Researcher: The target is the SWAHA protein from Sauria, possibly just one domain of it, and the binder is an 88-residue miniprotein.

Target: MAAVPLEEAEHQWLVMAAGGQWTQQLHGLLLGDASLAARRDFISGFTALHWAAKSGNCDMVTNIIRAAEKGGARVNVDARSHGGYTALHLAAIHDA

Starting binder: SSERREIEREIRELLRRFRRKPPSEEEAEEFMRLALRIGRKGLLLEFEPDVQDALLEAARRAYEALPEGSPYRKMAEQLIAIAKAMFQ

Predicted structure:
């Protein structure tokens, strides 16, 4: 199986993370490039952690953090979207 | 409220034009530059529901006009995915 180029991997990561579900594809992408954990989409500025929190998917939150750390990256849980939201803000909105 | 409403009018007008005639590549790129402005200003969640729907439809039509080599094609695909996840 041919390797997916880095630009393509970033694209796939951002599109798939918006679905709010942790998959083997997302896991593989993040293990291949831990810097994806910090990547933001251009329109909302969400990271995958924002999407996981918005969806109320606690397992996805945990898996993003663990997989990024395995790859040598720290996840900034306080990262803000373009609208100023952190993942915690979105988790609180979801539970309402 | 004036900047948001101005952009909302722009989105509605662009969708009316895209519905009458498929956008040219240049028109699709102009729409994507507007989407970049929306993102930088943090306005995506502020729009009225009809404008949110219009943004998604316009993004789909713009995507169809953008060639595979365009730097905007992946961005249009991302906009479609994000708008669907955010609004629907």
């Amino acid at each position: 199986m041919a390797a997916v180029p880095l630009e393509e991997a970033e694209h796939q990561w951002l599109v798939m993370a918006a679905g709010g579900q942790w998959t083997q594809q997302l896991h593989g992408l993040l293990l291949g490039d831990a810097s994806l954990a910090a990547r933001r989409d251009f329109i909302s500025g969400f990271t995958a952690l924002h999407w996981a929190a918005k969806s109320g998917n606690c397992d996805m939150v945990t898996n993003i953090i663990r997989a990024a750390e395995k790859g040598g990256a720290r996840v900034n849980v306080d990262a803000r979207s373009h609208g100023g939201y952190t993942a915690l803000h979105l988790a609180a909105i979801h539970d309402a | 409220s004036s900047e948001r409403r101005e952009i909302e009018r722009e989105i509605r007008e662009l969708l009316r034009r895209f519905r009458r005639k498929p956008p040219s590549e240049e028109e699709a790129e102009e729409f994507m530059r507007l989407a970049l402005r929306i993102g930088r200003k943090g306005l995506l969640l502020e729009f009225e529901p009809d404008v949110q729907d219009a943004l998604l439809e316009a993004a789909r039509r713009a995507y169809e006009a953008l060639p595979e080599g365009s730097p905007y094609r992946k961005m249009a695909e991302q906009l479609i995915a994000i708008a669907k996840a955010m609004f629907q």

Where is the site?

Modeller: It spans the target's helical residues Glu8, His11, Leu14, Val15, Ala18, Trp51, Lys54 and Leu90, and its loop residues Asp41 to Ser44, Phe46, His82, Gly83 and Tyr85. The binder faces it with helix 2, the following loop and helix 4. All structures and binding outcomes here are computed, not measured.

Researcher: Each trial modifies the best design so far and is compared with it. What does tyrosine in place of Ile82, in the binder's helix 4, do?

Modeller: Predicted affinity is much lower. Isoleucine sits against the target's Asp41, Ile43 and Trp51. Tyrosine adds Leu14, Ala18 and Phe42, but the binder's Gln78 loses Leu14, so the ring may crowd its neighbours.

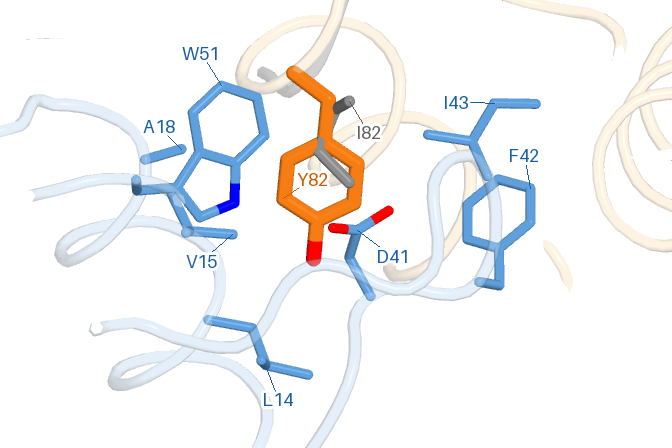
Tyrosine (orange) in place of Ile82 (gray), with target residues in blue, including Asp41, Ile43 and Trp51. In every panel, a dashed line is a polar contact in that particular model; only those that persist from model to model count as bonds in the text.

Researcher: And glutamate in place of Met86, further along that helix?

Modeller: This gives much lower predicted affinity. Methionine touches the target's Phe46, Trp51 and Lys54. Glutamate forms a salt bridge with Lys54 but leaves Phe46, and the charge probably suits this aromatic patch poorly.

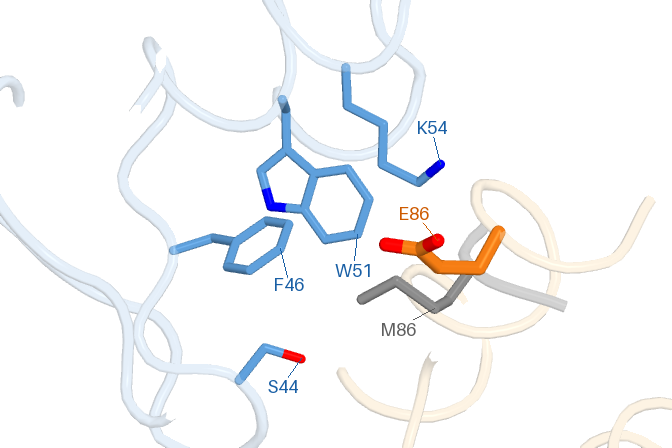
Glutamate in place of Met86, with the target's Phe46, Trp51 and Lys54.

Researcher: What about phenylalanine in place of Arg40, in helix 2?

Modeller: Predicted affinity is lower. Arginine has no stable target contact, and phenylalanine only grazes the target's Ile43 and His82. The contacts don't explain the drop.

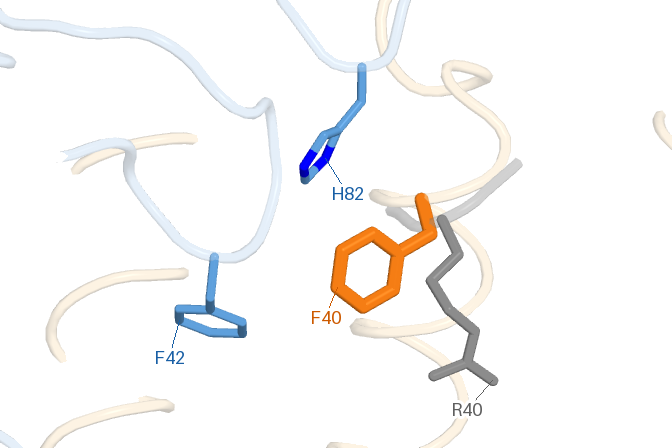
Phenylalanine in place of Arg40, with the target's Phe42 and His82.

Researcher: Suppose we combine leucine in place of Ile82 and phenylalanine in place of Met86.

Modeller: The pair has much lower predicted affinity. Leucine keeps the target's Asp41 but trades Ile43 and Trp51 for Val15. Phenylalanine retains Phe46 and Trp51, adding Ser44 and a backbone hydrogen bond to Lys54. The binder's Gln78 loses its hydrogen bond to the target's His11. Either replacement could be responsible.

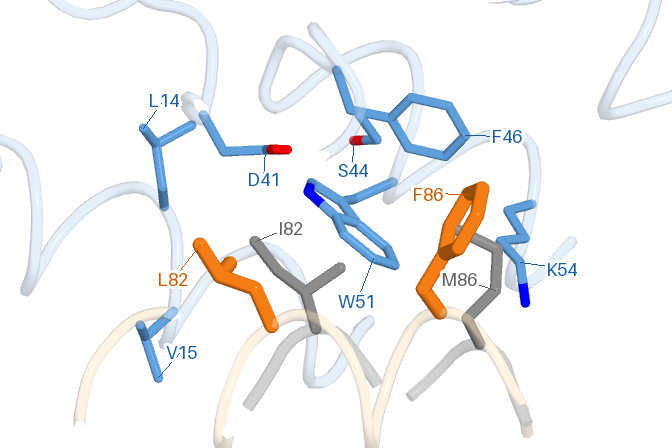
Leucine in place of Ile82 and phenylalanine in place of Met86, with the target's Val15, Asp41, Phe46 and Trp51.

Researcher: How does alanine in place of Gly39, in helix 2, fare?

Modeller: Predicted affinity is far lower. The backbone hydrogen bond to the target's His82 survives, and the new methyl touches Ile43. However, the binder's Ile38 and Leu44 both lose that residue, suggesting that even a methyl wedges the surfaces apart.

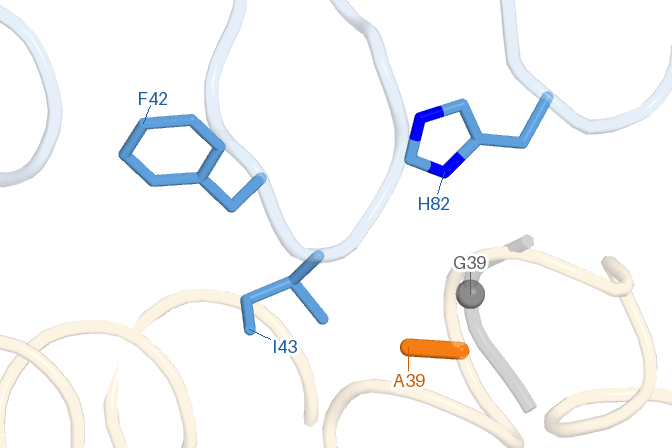
Alanine in place of Gly39, with the target's Phe42, Ile43 and His82.

Researcher: In helix 4, what about lysine in place of Gln78 with histidine in place of Ala85?

Modeller: Together they leave predicted affinity much lower. Lysine still touches the target's His11 but lacks glutamine's hydrogen bond to it and contacts with Leu14 and Phe42. Histidine keeps alanine's partners on the target, Ala18 and Trp51, adding Gly19 and a backbone hydrogen bond to Lys54. Lost polar pairing or added bulk could be the cause.

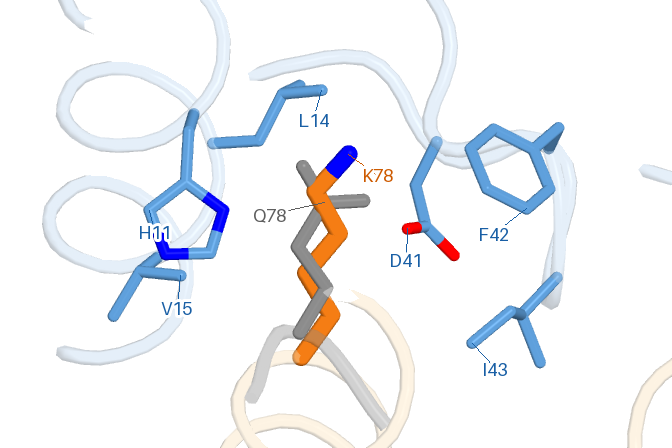
Lysine in place of Gln78, with the target's His11, Leu14 and Phe42.

Researcher: And tyrosine in place of Ala81, on the same helix?

Modeller: Predicted affinity is higher, making this the best design so far. Both side chains rest on the target's Val15, and the ring plausibly covers more of that nonpolar surface. The binder's Met86 loses contact with the target's Lys54, apparently a tolerable loss.

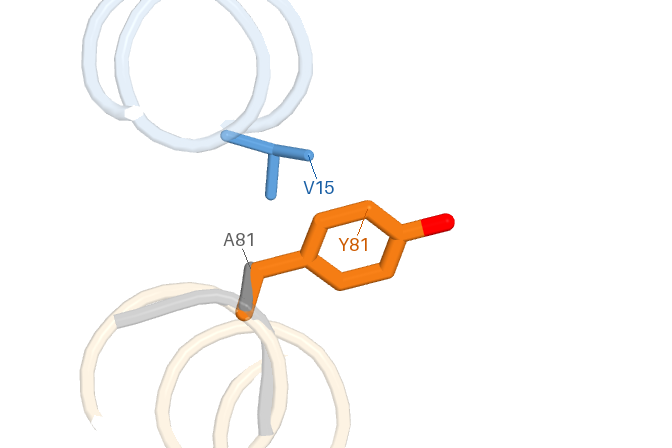
Tyrosine in place of Ala81, with the target's Val15.

Researcher: With Tyr81 carried forward, what does glycine in place of Leu44, in the loop, do?

Modeller: Predicted affinity is essentially unchanged, so Leu44 stays. Glycine gives up the target's Ile43 and Ser44 and merely brushes His82 and Gly83. The binder's Gly39 loses its hydrogen bond, while Leu45 shifts from the target's Tyr85 to Ile43, perhaps compensating.

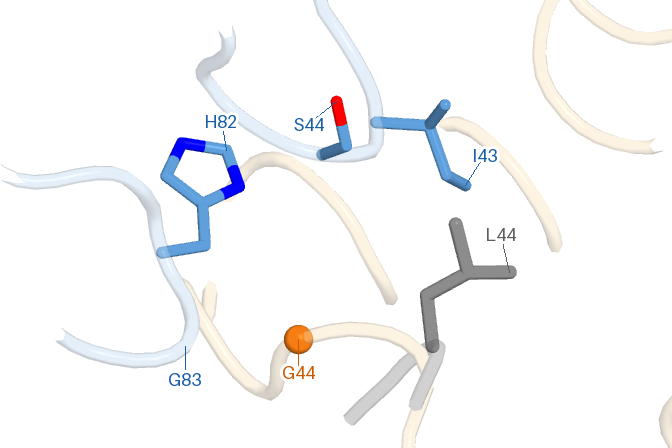
Glycine in place of Leu44, with the target's Ile43, Ser44, His82 and Gly83.

Researcher: What of valine in place of Met75 plus methionine in place of Leu79, both in helix 4?

Modeller: Much lower affinity is predicted. Met75 lies against the target's Ala3 and Phe42, whereas valine hardly reaches Ala3 and Ile43. Position 79 keeps Ile43 but loses Phe42, as does the binder's Ala35. Uncovering that ring is a likely cost, though neither replacement is tested alone.

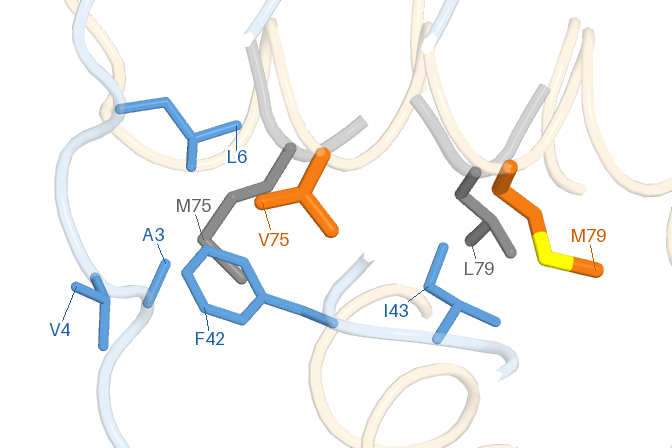
Valine in place of Met75 and methionine in place of Leu79, with the target's Ala3, Phe42 and Ile43.

Researcher: How about tyrosine in place of Met86?

Modeller: Predicted affinity is much lower. Tyrosine keeps the target's Phe46 and Trp51 and adds Ser44, but the binder's Ala35, Leu44 and Leu45 each lose a contact. A rigid ring may fit less easily than flexible methionine.

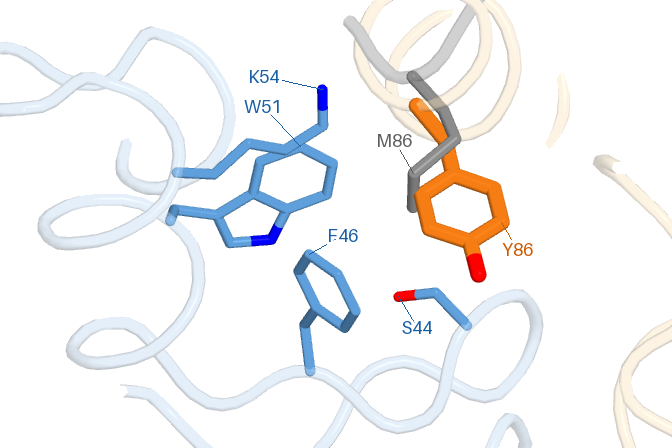
Tyrosine in place of Met86, with the target's Ser44, Phe46 and Trp51.

Researcher: And alanine in place of Ile82?

Modeller: It has lower predicted affinity. Alanine keeps the target's Trp51 but not Asp41 or Ile43, probably leaving a gap. With the tyrosine result, this suggests that the position needs a closely matched size and shape.

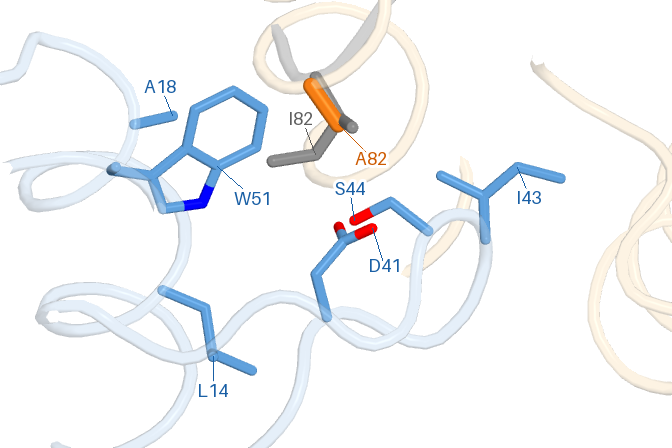
Alanine in place of Ile82, with the target's Asp41, Ile43 and Trp51.

Researcher: What happens with arginine in place of Glu77 and asparagine in place of Gln78?

Modeller: Predicted affinity is far lower, and the binder's placement is too uncertain to describe new contacts. Both original residues hydrogen-bond to the target's His11. Reversing one charge and shortening the other side chain may undo that pairing.

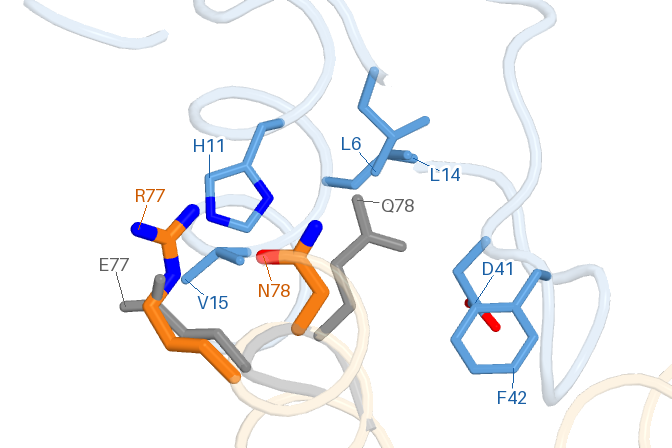
Arginine in place of Glu77 and asparagine in place of Gln78, overlaid on the earlier design's pose, with the target's His11 and Leu14.

Researcher: Take alanine in place of Gly42, in the loop, with valine in place of Ala85.

Modeller: For this pair, predicted affinity is lower. Glycine skims the target's His82 and Gly83, while alanine settles against His82. Valine keeps the target's Trp51 but loses Ala18, and the binder's Leu44 and Leu45 each lose a contact. Added bulk at either position might shift the fit.

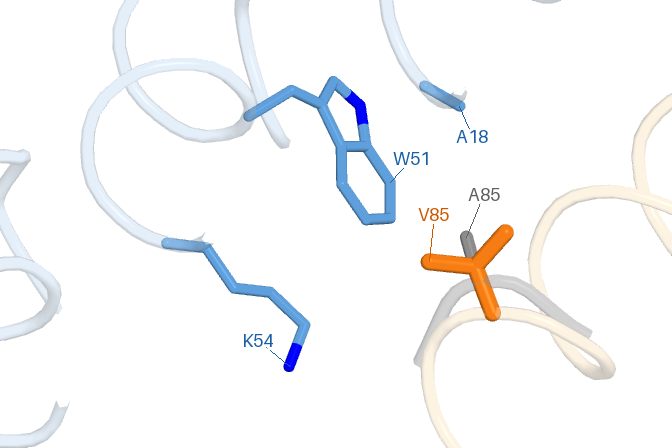
Valine in place of Ala85, with the target's Ala18, Trp51 and Lys54.

Researcher: What does tyrosine in place of Leu79 give?

Modeller: Much lower predicted affinity. Leucine touches the target's Phe42 and Ile43, and tyrosine only Ile43. The binder's Ala35 and Ile38 also lose their hold on this pair, so the ring is probably too large.

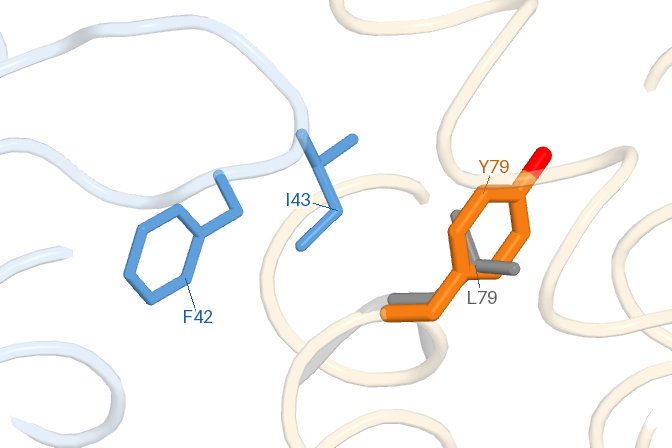
Tyrosine in place of Leu79, with the target's Phe42 and Ile43.

Researcher: And valine in place of Leu45, in the loop, with histidine in place of Tyr72, in helix 4?

Modeller: Predicted affinity comes out lower. Leu45 reaches the target's Tyr85, and Tyr72 its Ala3, but neither replacement holds a lasting contact. Both are smaller and may fall short, though their effects can't be separated.

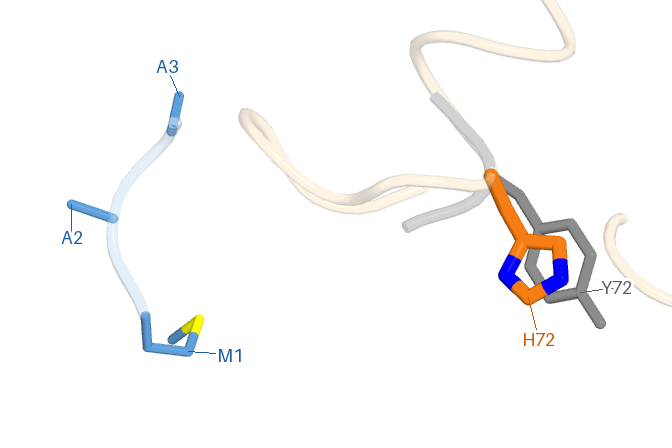
Histidine in place of Tyr72, with the target's Met1, Ala2 and Ala3.

Researcher: What about methionine in place of Leu45 with isoleucine in place of Leu79?

Modeller: Predicted affinity is higher, and both are kept. Methionine retains the target's Tyr85 and also reaches Phe46, while isoleucine preserves leucine's contacts with Phe42 and Ile43. The longer reach may help, but either replacement could contribute.

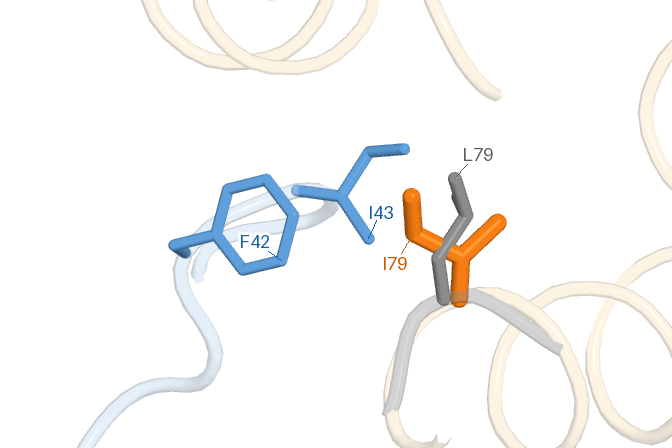
Isoleucine in place of Leu79, with the target's Phe42 and Ile43.

Researcher: Which design is best overall?

Modeller: That last one, carrying Met45, Ile79 and Tyr81. Its predicted affinity is much higher than the starting design's, and its interface is modelled with confidence.

Final binder: SSERREIEREIRELLRRFRRKPPSEEEAEEFMRLALRIGRKGLLMEFEPDVQDALLEAARRAYEALPEGSPYRKMAEQIIYIAKAMFQ

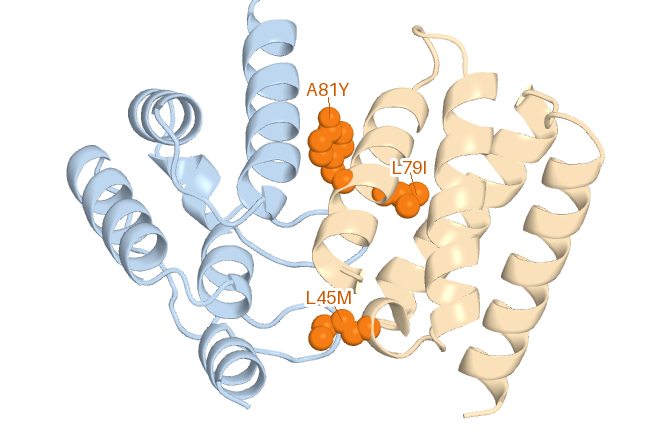
The final complex, with the target pale blue, the binder pale orange and the changed side chains as orange spheres.

Researcher: So what does this target want from a binder?

Modeller: The predictions favor close nonpolar packing around the target's Phe42 and Ile43, supplied by the binder's Ala35, Leu36, Ile38, Met75, Ile79 and Ile82, with room left by glycine at 39. The target's Trp51 and Phe46 suit a small binder residue at 85 and flexible methionine at 86. The binder's Met45 spans the target's Phe46 and Tyr85, and its Tyr81 covers the target's Val15. At the polar end, the binder's Glu77 and Gln78 pair with the target's His11, and its Lys74 with the target's Glu8.

The predictions disfavor aromatic rings at binder positions 40, 79, 82 and 86, glutamate at 86, alanine at 39 or 82, and combinations that disturb the hydrogen bonds to the target's His11. An added contact seems to help only when the surrounding packing survives.